Engineer: The target is dihydrofolate reductase from Klebsiella aerogenes: MISLIAALAVDRVIGMENAMPWDLPADLAWFKRNTLNKPVVMGRLTWESIGRPLPGRKNIVISSKPGSDDRVQWVKSVDEAIAACGDAEEIMVIGGGRVYEQFLPKAHKLYLTHIDAEVEGDTHFPDYDPDEWESVFSEFHDADAQNSHSYCFEILERR

The starting minibinder is: QISKEELKAILRLLRRLVRKMLRKLKREGKEDSEFFAYFTRAKFTLSSLLKENFPGENFDGDDDDDGDIDEDPAELRRIVSNFLIYYYLFI

Backbone model:
């Protein structure tokens, strides 16, 4: 099963956590909790942003260029990334925007964090069809002593 | 990756630096600044991580460090933010 996990600003704007204008340790904990012990698939720019392998997860990087780090598995396509995951029950796609677009047609589950922040950006999470997806979990949180903005965790499953 | 003792040392150091920065910003009349809001949240988060990772240990002695801080608020924010992202992604 293929799942996408993403944090979305208003209008589905996305980016890397250290480039966004919020401090949300709760979202970082949500990301770890939902990806740990699963293979993770990312593009080269997402890999360059995190800078090292995520521990406790098989790291797979899609790039047309030769790999530069032997601690992760380098593949050249979506199909090769899926094959690299073997018989894993759930594959976690962690970004970025092009990789989300390529995997969305094959995905059955979305882990979304909706953050109440207006952010200028040209990268968006794909405009998924709400009639194809059922919200099976939703949990709203106000900003608090640790989290700079309100946010809503949501899990959607493909109908 | 990092040891429990290394984690403790880093969390304590960052918390001390954040507390010094908050006192500096307060002395400068900048309690309404975005930096003050950020470091207030960061102090709470670092304290919570110390409690979570080292239950039953007391770090109140760190509160007695009243030394000055020369770091630019933006640079300290980058350091603290990058460590917290590292913590949640890698620890």
């Amino acid at each position: 099963m293929i799942s996408l996990i993403a944090a979305l600003a208003v209008d589905r704007v996305i980016g890397m956590e250290n480039a966004m204008p919020w401090d949300l340790p709760a979202d970082l904990a949500w990301f770890k909790r939902n990806t740990l012990n699963k293979p993770v698939v990312m593009g080269r720019l997402t890999w360059e942003s995190i800078g090292r392998p995520l521990p406790g997860r098989k790291n797979i990087v899609i790039s047309s260029k030769p790999g530069s780090d032997d601690r992760v598995q380098w593949v050249k396509s979506v199909d090769e990334a899926i094959a690299a995951c073997g018989d894993a029950e759930e594959i976690m796609v962690i970004g970025g925007g092009r990789v989300y677009e390529q995997f969305l047609p094959k995905a059955h589950k979305l882990y979304l964090t909706h953050i109440d922040a207006e952010v200028e950006g040209d990268t968006h999470f794909p405009d998924y069809d709400p009639d194809e997806w059922e919200s099976v979990f939703s949990e709203f949180h106000d900003a608090d002593a640790q989290n700079s903005h309100s946010y809503c965790f949501e899990i959607l499953e493909r109908r | 990756q990092i040891s429990k003792e290394e984690l403790k040392a880093i969390l304590r150091l960052l918390r001390r630096l954040v507390r010094k920065m908050l006192r500096k910003l307060k002395r400068e009349g900048k309690e309404d600044s975005e930096f003050f809001a950020y470091f207030t949240r960061a102090k709470f988060t670092l304290s919570s991580l110390l409690k979570e990772n080292f239950p039953g240990e007391n770090f109140d002695g760190d509160d007695d460090d009243d030394g000055d801080i020369d770091e630019d608020p933006a640079e300290l924010r980058r350091i603290v933010s990058n460590f917290l992202i590292y913590y949640y992604l890698f620890i």

How does it sit?

Analyst: It engages through helices 2 and 4. On helix 2, Tyr38 and Arg41 meet the target's Asp23, while Arg41, Phe44 and Thr45 contact the loop around target Gln146. On helix 4, Ile85 touches target Asn18, Tyr86 lies against target Arg52, and Tyr88, Leu89 and Phe90 cover a largely hydrophobic surface. These structures and all the outcomes are computed predictions, so real binding may differ.

Engineer: Would a binder with alanine in place of Ile85 be preferred over the parent sequence, our best design so far?

Analyst: No, the parent sequence is predicted to bind better. Ile85 rests against target Asn18, whereas alanine seems too short to keep any contact. The salt bridge from binder Arg77 to target Asp23 also goes.

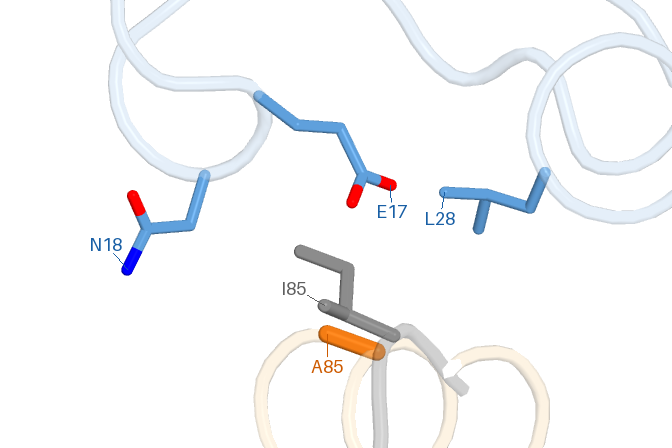
Alanine (orange) in place of Ile85 (gray), with target Glu17, Asn18 and Leu28 (blue). Only one of the repeated predictions is pictured each time, with dashes for its possible hydrogen bonds; the text follows the consensus of the predictions, so the two can differ.

Engineer: Is the candidate with methionine in place of Ile85 predicted to be the better binder?

Analyst: No, it is predicted comparable, so isoleucine stays. Methionine keeps target Asn18 and reaches Glu17. Binder Arg77 loses its bridge here too, suggesting that alanine suffers more from its missing bulk.

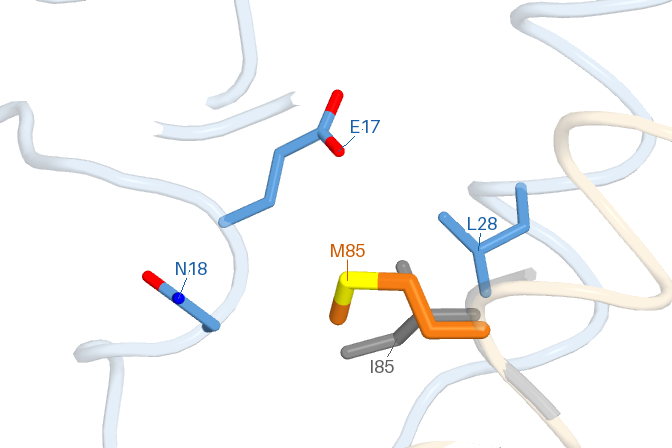
Methionine in place of Ile85, with target Glu17, Asn18 and Leu28.

Engineer: Tell me what asparagine in place of Tyr38, with glutamate in place of Ile91, does to affinity.

Analyst: The pair lowers predicted affinity. Asparagine only grazes target Asp23, where the tyrosine ring had rested, while glutamate keeps the backbone hydrogen bond to target Lys32. The binder also loses the Arg77 bridge and Phe90's contact with target Pro53. Either edit could be responsible.

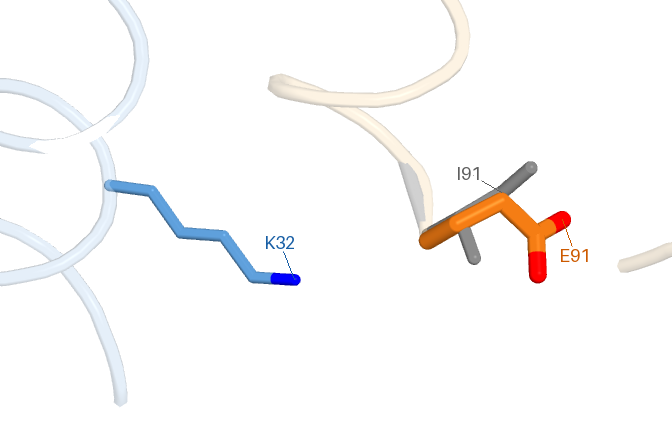
Glutamate in place of Ile91, with target Lys32.

Engineer: What is the expected outcome of histidine in place of Ile91?

Analyst: Binding is probably impaired, though the prediction leaves some doubt. The backbone bond to target Lys32 survives, but other contacts shift. Binder Arg41 and Asn82 gain some, while Arg77, Ile85 and Leu89 let go of target Asp23, Asn18 and Leu54 respectively.

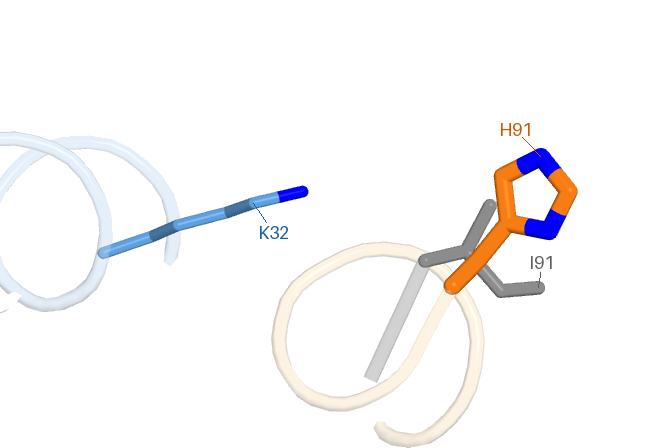
Histidine in place of Ile91, with target Lys32.

Engineer: Would histidine in place of Ser48, with tryptophan in place of Phe90, be preferred?

Analyst: No, neither this candidate nor the parent sequence is predicted to bind better. Histidine, like serine, hardly reaches target Gln146. Tryptophan keeps the target stretch from Arg52 to Pro55, adds Ile50 and hydrogen bonds to the Pro53 backbone. Binder Leu89 losing target Leu54, and Ile91 its backbone bond, may offset that.

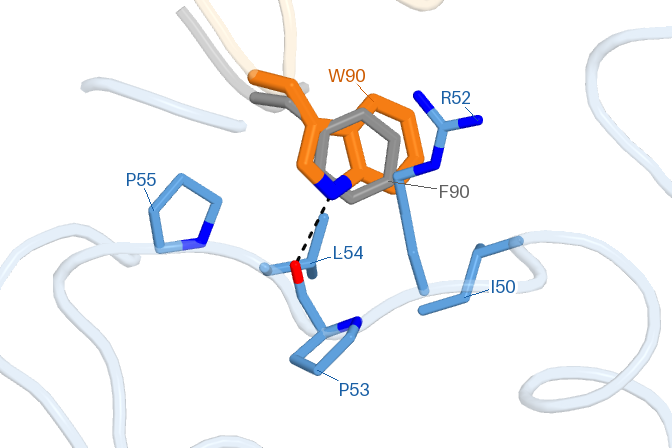
Tryptophan in place of Phe90, with target Ile50 and Arg52 through Pro55.

Engineer: Is lysine in place of Ile85, with aspartate in place of Tyr86, predicted to make a better binder?

Analyst: No, the prediction is comparable. Lysine trades packing against target Asn18 for a hydrogen bond to the backbone of target Ser49. Aspartate forms a salt bridge with target Arg52, where tyrosine had lain. The polar contacts seem only to replace what is lost.

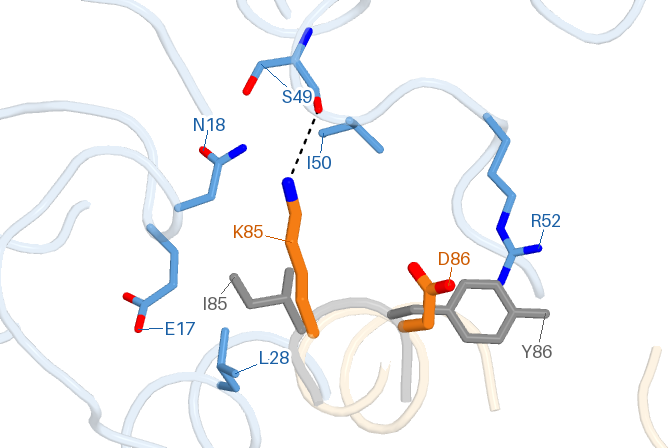
Lysine in place of Ile85 and aspartate in place of Tyr86, with target Asn18, Ser49 and Arg52.

Engineer: What do asparagine in place of Phe44 and tyrosine in place of Leu89 do to affinity?

Analyst: They raise predicted affinity, and both enter the parent sequence. Asparagine gives up phenylalanine's contact with target Gln146 but stays against Ala145 and hydrogen bonds to its backbone. Tyrosine keeps leucine's contacts with target Phe31 and Leu54 and its backbone bond to Arg57, and also reaches Ile50. Binder Thr45 settles against target Pro25. An amide plausibly suits the loop backbone, and a larger ring the hydrophobic patch, but their contributions cannot be separated.

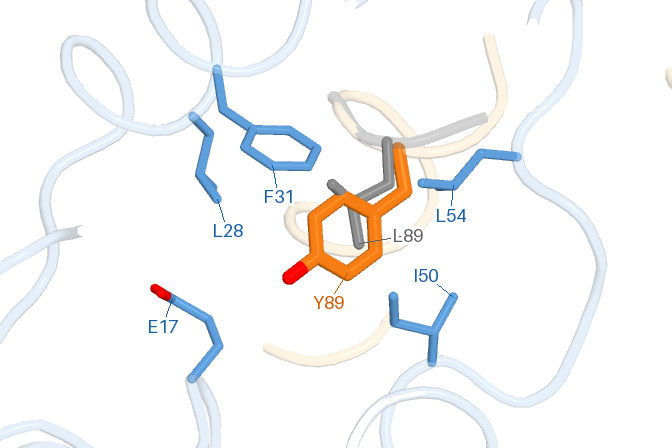
Tyrosine in place of Leu89, with target Phe31, Ile50 and Leu54.

Engineer: Report the expected outcome of valine in place of Lys43 with isoleucine in place of Leu84.

Analyst: Binding is expected to improve, and both edits carry forward. The contacts do not explain why. Before and after, binder position 43 has no lasting target contact and position 84 only brushes target Leu28. Binder Ile91 even loses its bond to target Lys32.

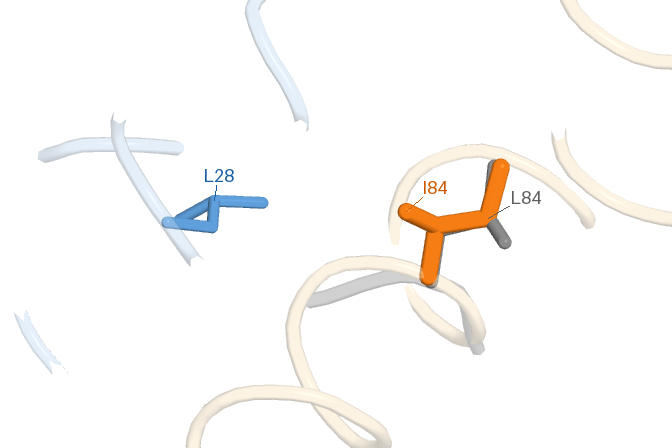
Isoleucine in place of Leu84, with target Leu28.

Engineer: Would arginine in place of Lys24 be preferred?

Analyst: No, neither is predicted to bind better. This helix 1 position keeps its charge and stays off the interface. A hydrogen bond appears between binder Gln1 and target Arg52, without evident benefit.

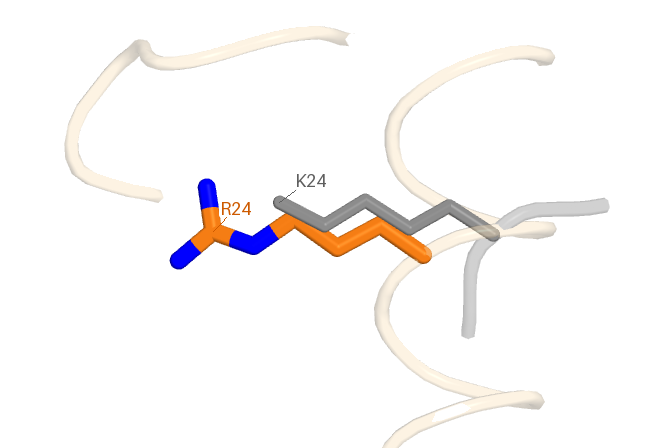
Arginine in place of Lys24, with no target residue nearby.

Engineer: Is the candidate with valine in place of Arg41 and glutamate in place of Ile91 predicted to be better?

Analyst: No, it is predicted far worse, and it cannot be placed reliably on the target. Arg41 pairs with target Asp23 and lies against Gln146 and Ser148, and valine has neither its charge nor its reach. That is a plausible cause, although glutamate, replacing an isoleucine that only skims target Lys32, may contribute.

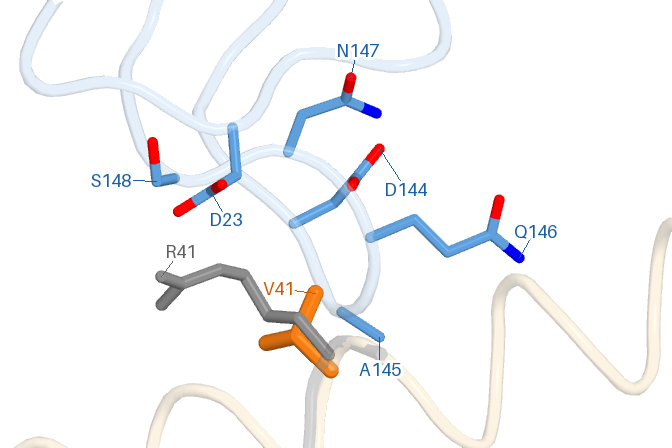
Valine in place of Arg41, with target Asp23 and Asp144 through Ser148.

Engineer: Tell me what lysine in place of Ile85, with valine in place of Phe90, does to affinity.

Analyst: It lowers predicted affinity sharply. Phe90 now covers target Ile50 and Arg52 through Pro55, of which valine keeps only Arg52 and Pro55. Binder Tyr89 also loses target Ile50. Lysine leaves target Asn18 and forms a salt bridge with Glu17. Since lysine is tolerated in its earlier pairing, the missing ring is the likelier cause.

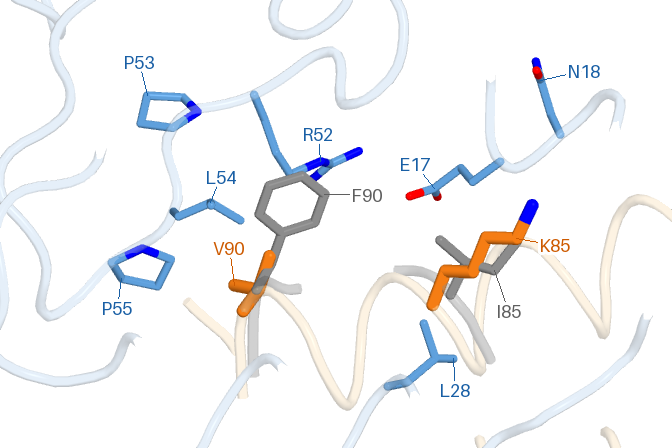
Valine in place of Phe90 and lysine in place of Ile85, with target Glu17, Asn18 and Arg52 through Pro55.

Engineer: What outcome is expected from glutamine in place of Tyr86?

Analyst: Predicted binding is comparable, so tyrosine stays. Glutamine gives up the contact with target Arg52, which suggests that this packing contributes little.

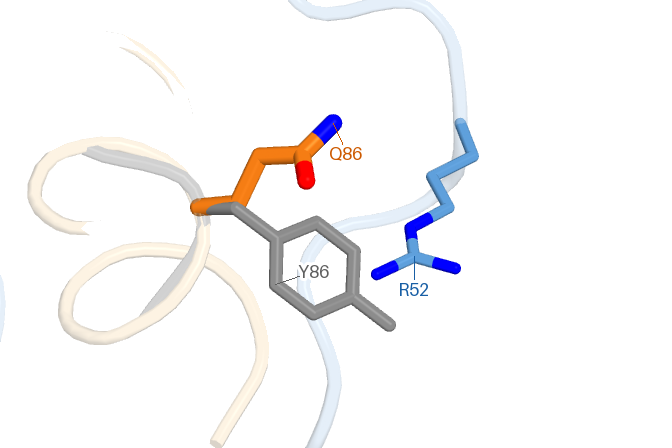
Glutamine in place of Tyr86, with target Arg52.

Engineer: Would phenylalanine in place of Tyr89, with tryptophan in place of Phe90, be preferred?

Analyst: No, the parent sequence is predicted to bind better. Without the hydroxyl, binder position 89 loses target Ile50 and touches Glu17 and Leu28. Tryptophan swaps packing against target Pro53 for a bond to its backbone, and binder Ile85 and Tyr86 lose contacts. Exact ring shape may matter, though neither edit is isolated.

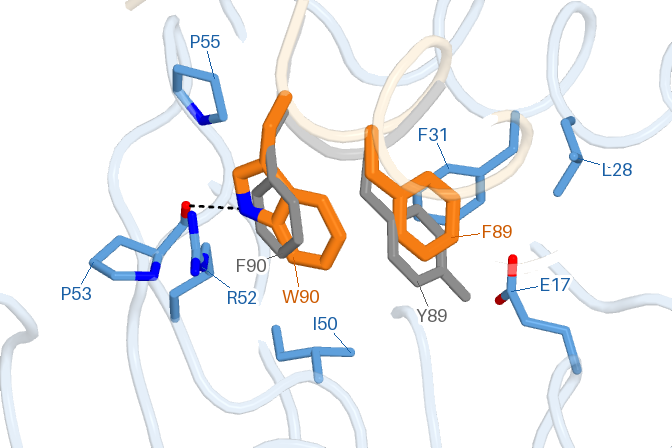
Phenylalanine in place of Tyr89 and tryptophan in place of Phe90, with target Glu17, Leu28, Phe31, Ile50 and Pro53.

Engineer: Is valine in place of Ile91 predicted to bind better?

Analyst: No, it is predicted comparable and is not kept. Both residues scarcely meet target Lys32, so trimming this terminal side chain appears to cost little.

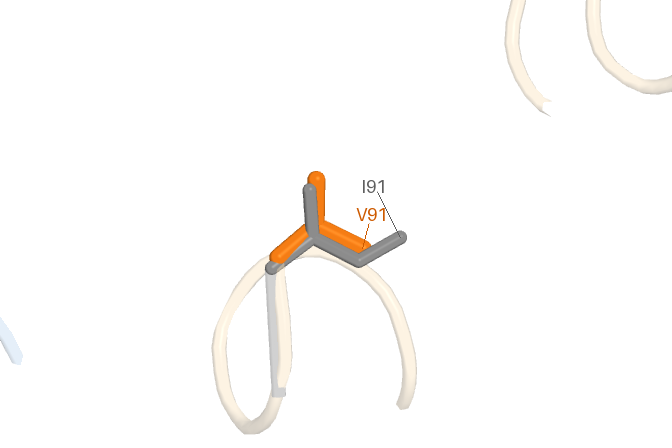
Valine in place of Ile91, with no target residue close enough to show.

Engineer: What do tyrosine in place of Arg41 and glutamate in place of Phe90 do to affinity?

Analyst: They lower computed affinity greatly. Tyrosine lies along target Ala145 through Ser148 but loses the salt bridge to Asp23. Glutamate pairs with target Arg52 and keeps Pro55, yet abandons Ile50, Pro53 and Leu54. A new charge pair apparently cannot make up for these combined losses.

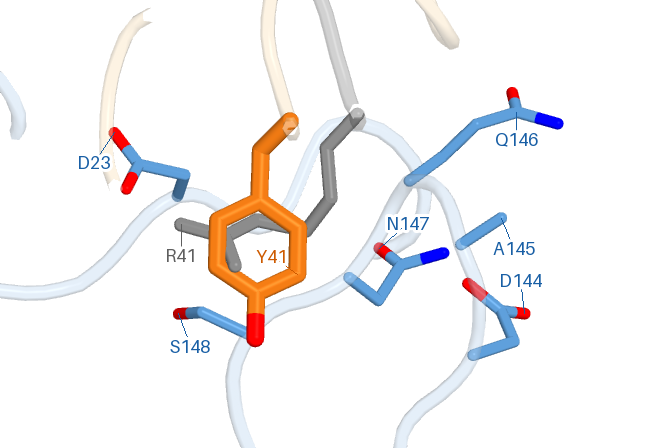
Tyrosine in place of Arg41, with target Asp23 and Asp144 through Ser148.

Engineer: Report the expected outcome of lysine in place of Ser81.

Analyst: Binding is expected to improve, and lysine joins the parent sequence. Serine on helix 4 makes no stable target contact. Lysine lies against target Asn18 and hydrogen bonds to the backbone of Met20, so its length and terminal amine probably account for the gain.

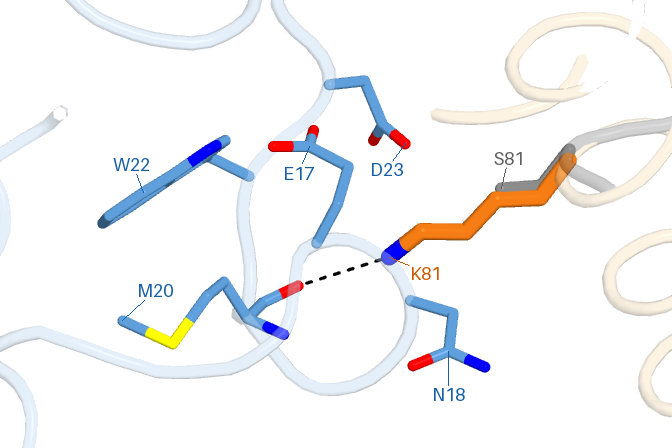
Lysine in place of Ser81, with target Asn18, Met20, Trp22 and Asp23.

Engineer: Would threonine in place of Ile10, with isoleucine in place of Leu22, be preferred?

Analyst: No, neither design is predicted to bind better, so the edits are dropped. Both positions sit on helix 1 and have no persistent target contact before or after.

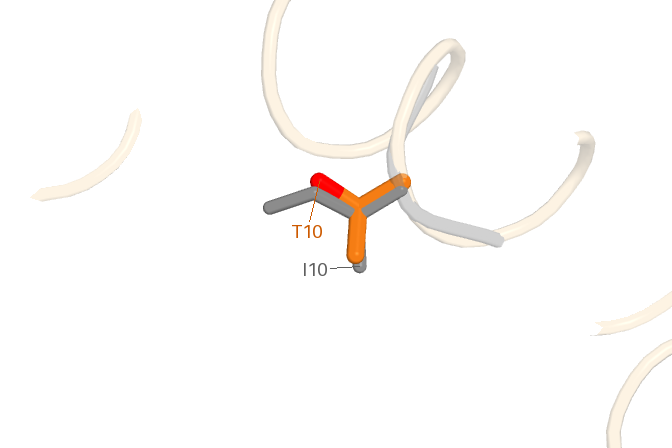
Threonine in place of Ile10, with no target residue nearby.

Engineer: Which design is best overall?

Analyst: The one carrying Val43, Asn44, Lys81, Ile84 and Tyr89. It is predicted to bind far better than the start, with a confidently modelled interface.

Its sequence is: QISKEELKAILRLLRRLVRKMLRKLKREGKEDSEFFAYFTRAVNTLSSLLKENFPGENFDGDDDDDGDIDEDPAELRRIVKNFIIYYYYFI

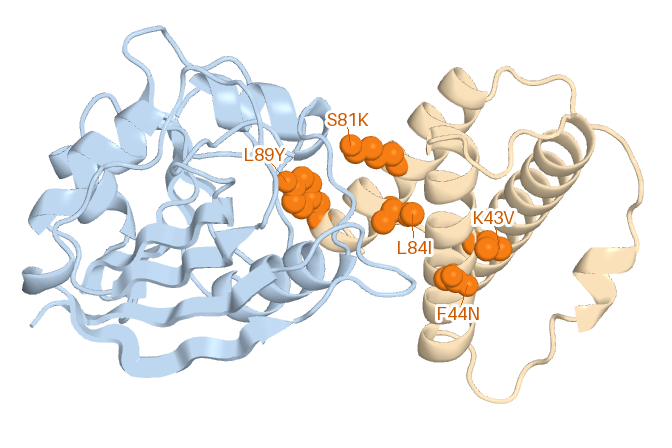
The final complex, with the target pale blue, the binder pale orange and the changed side chains as orange spheres.

Engineer: What does this target want from a binder?

Analyst: The predictions favor an aromatic cluster on helix 4: Tyr88 against target Pro25, Leu28 and Ala29, Tyr89 against target Phe31, Ile50 and Leu54, and Phe90 over target Ile50 and Arg52 through Leu54. Near target Asn18, they favor a long hydrogen bond donor at binder position 81 and more bulk than alanine at 85. On helix 2, they favor Arg41 paired with target Asp23, with Tyr38 alongside and Asn44 bonding to the backbone of target Ala145, though that evidence comes from paired edits.

Binder position 86 is tolerant, and 91 accepts valine but probably not histidine. The changes to avoid are replacing Arg41 with an uncharged residue and making Phe90 small or acidic, since every candidate with a large predicted loss does at least one of these.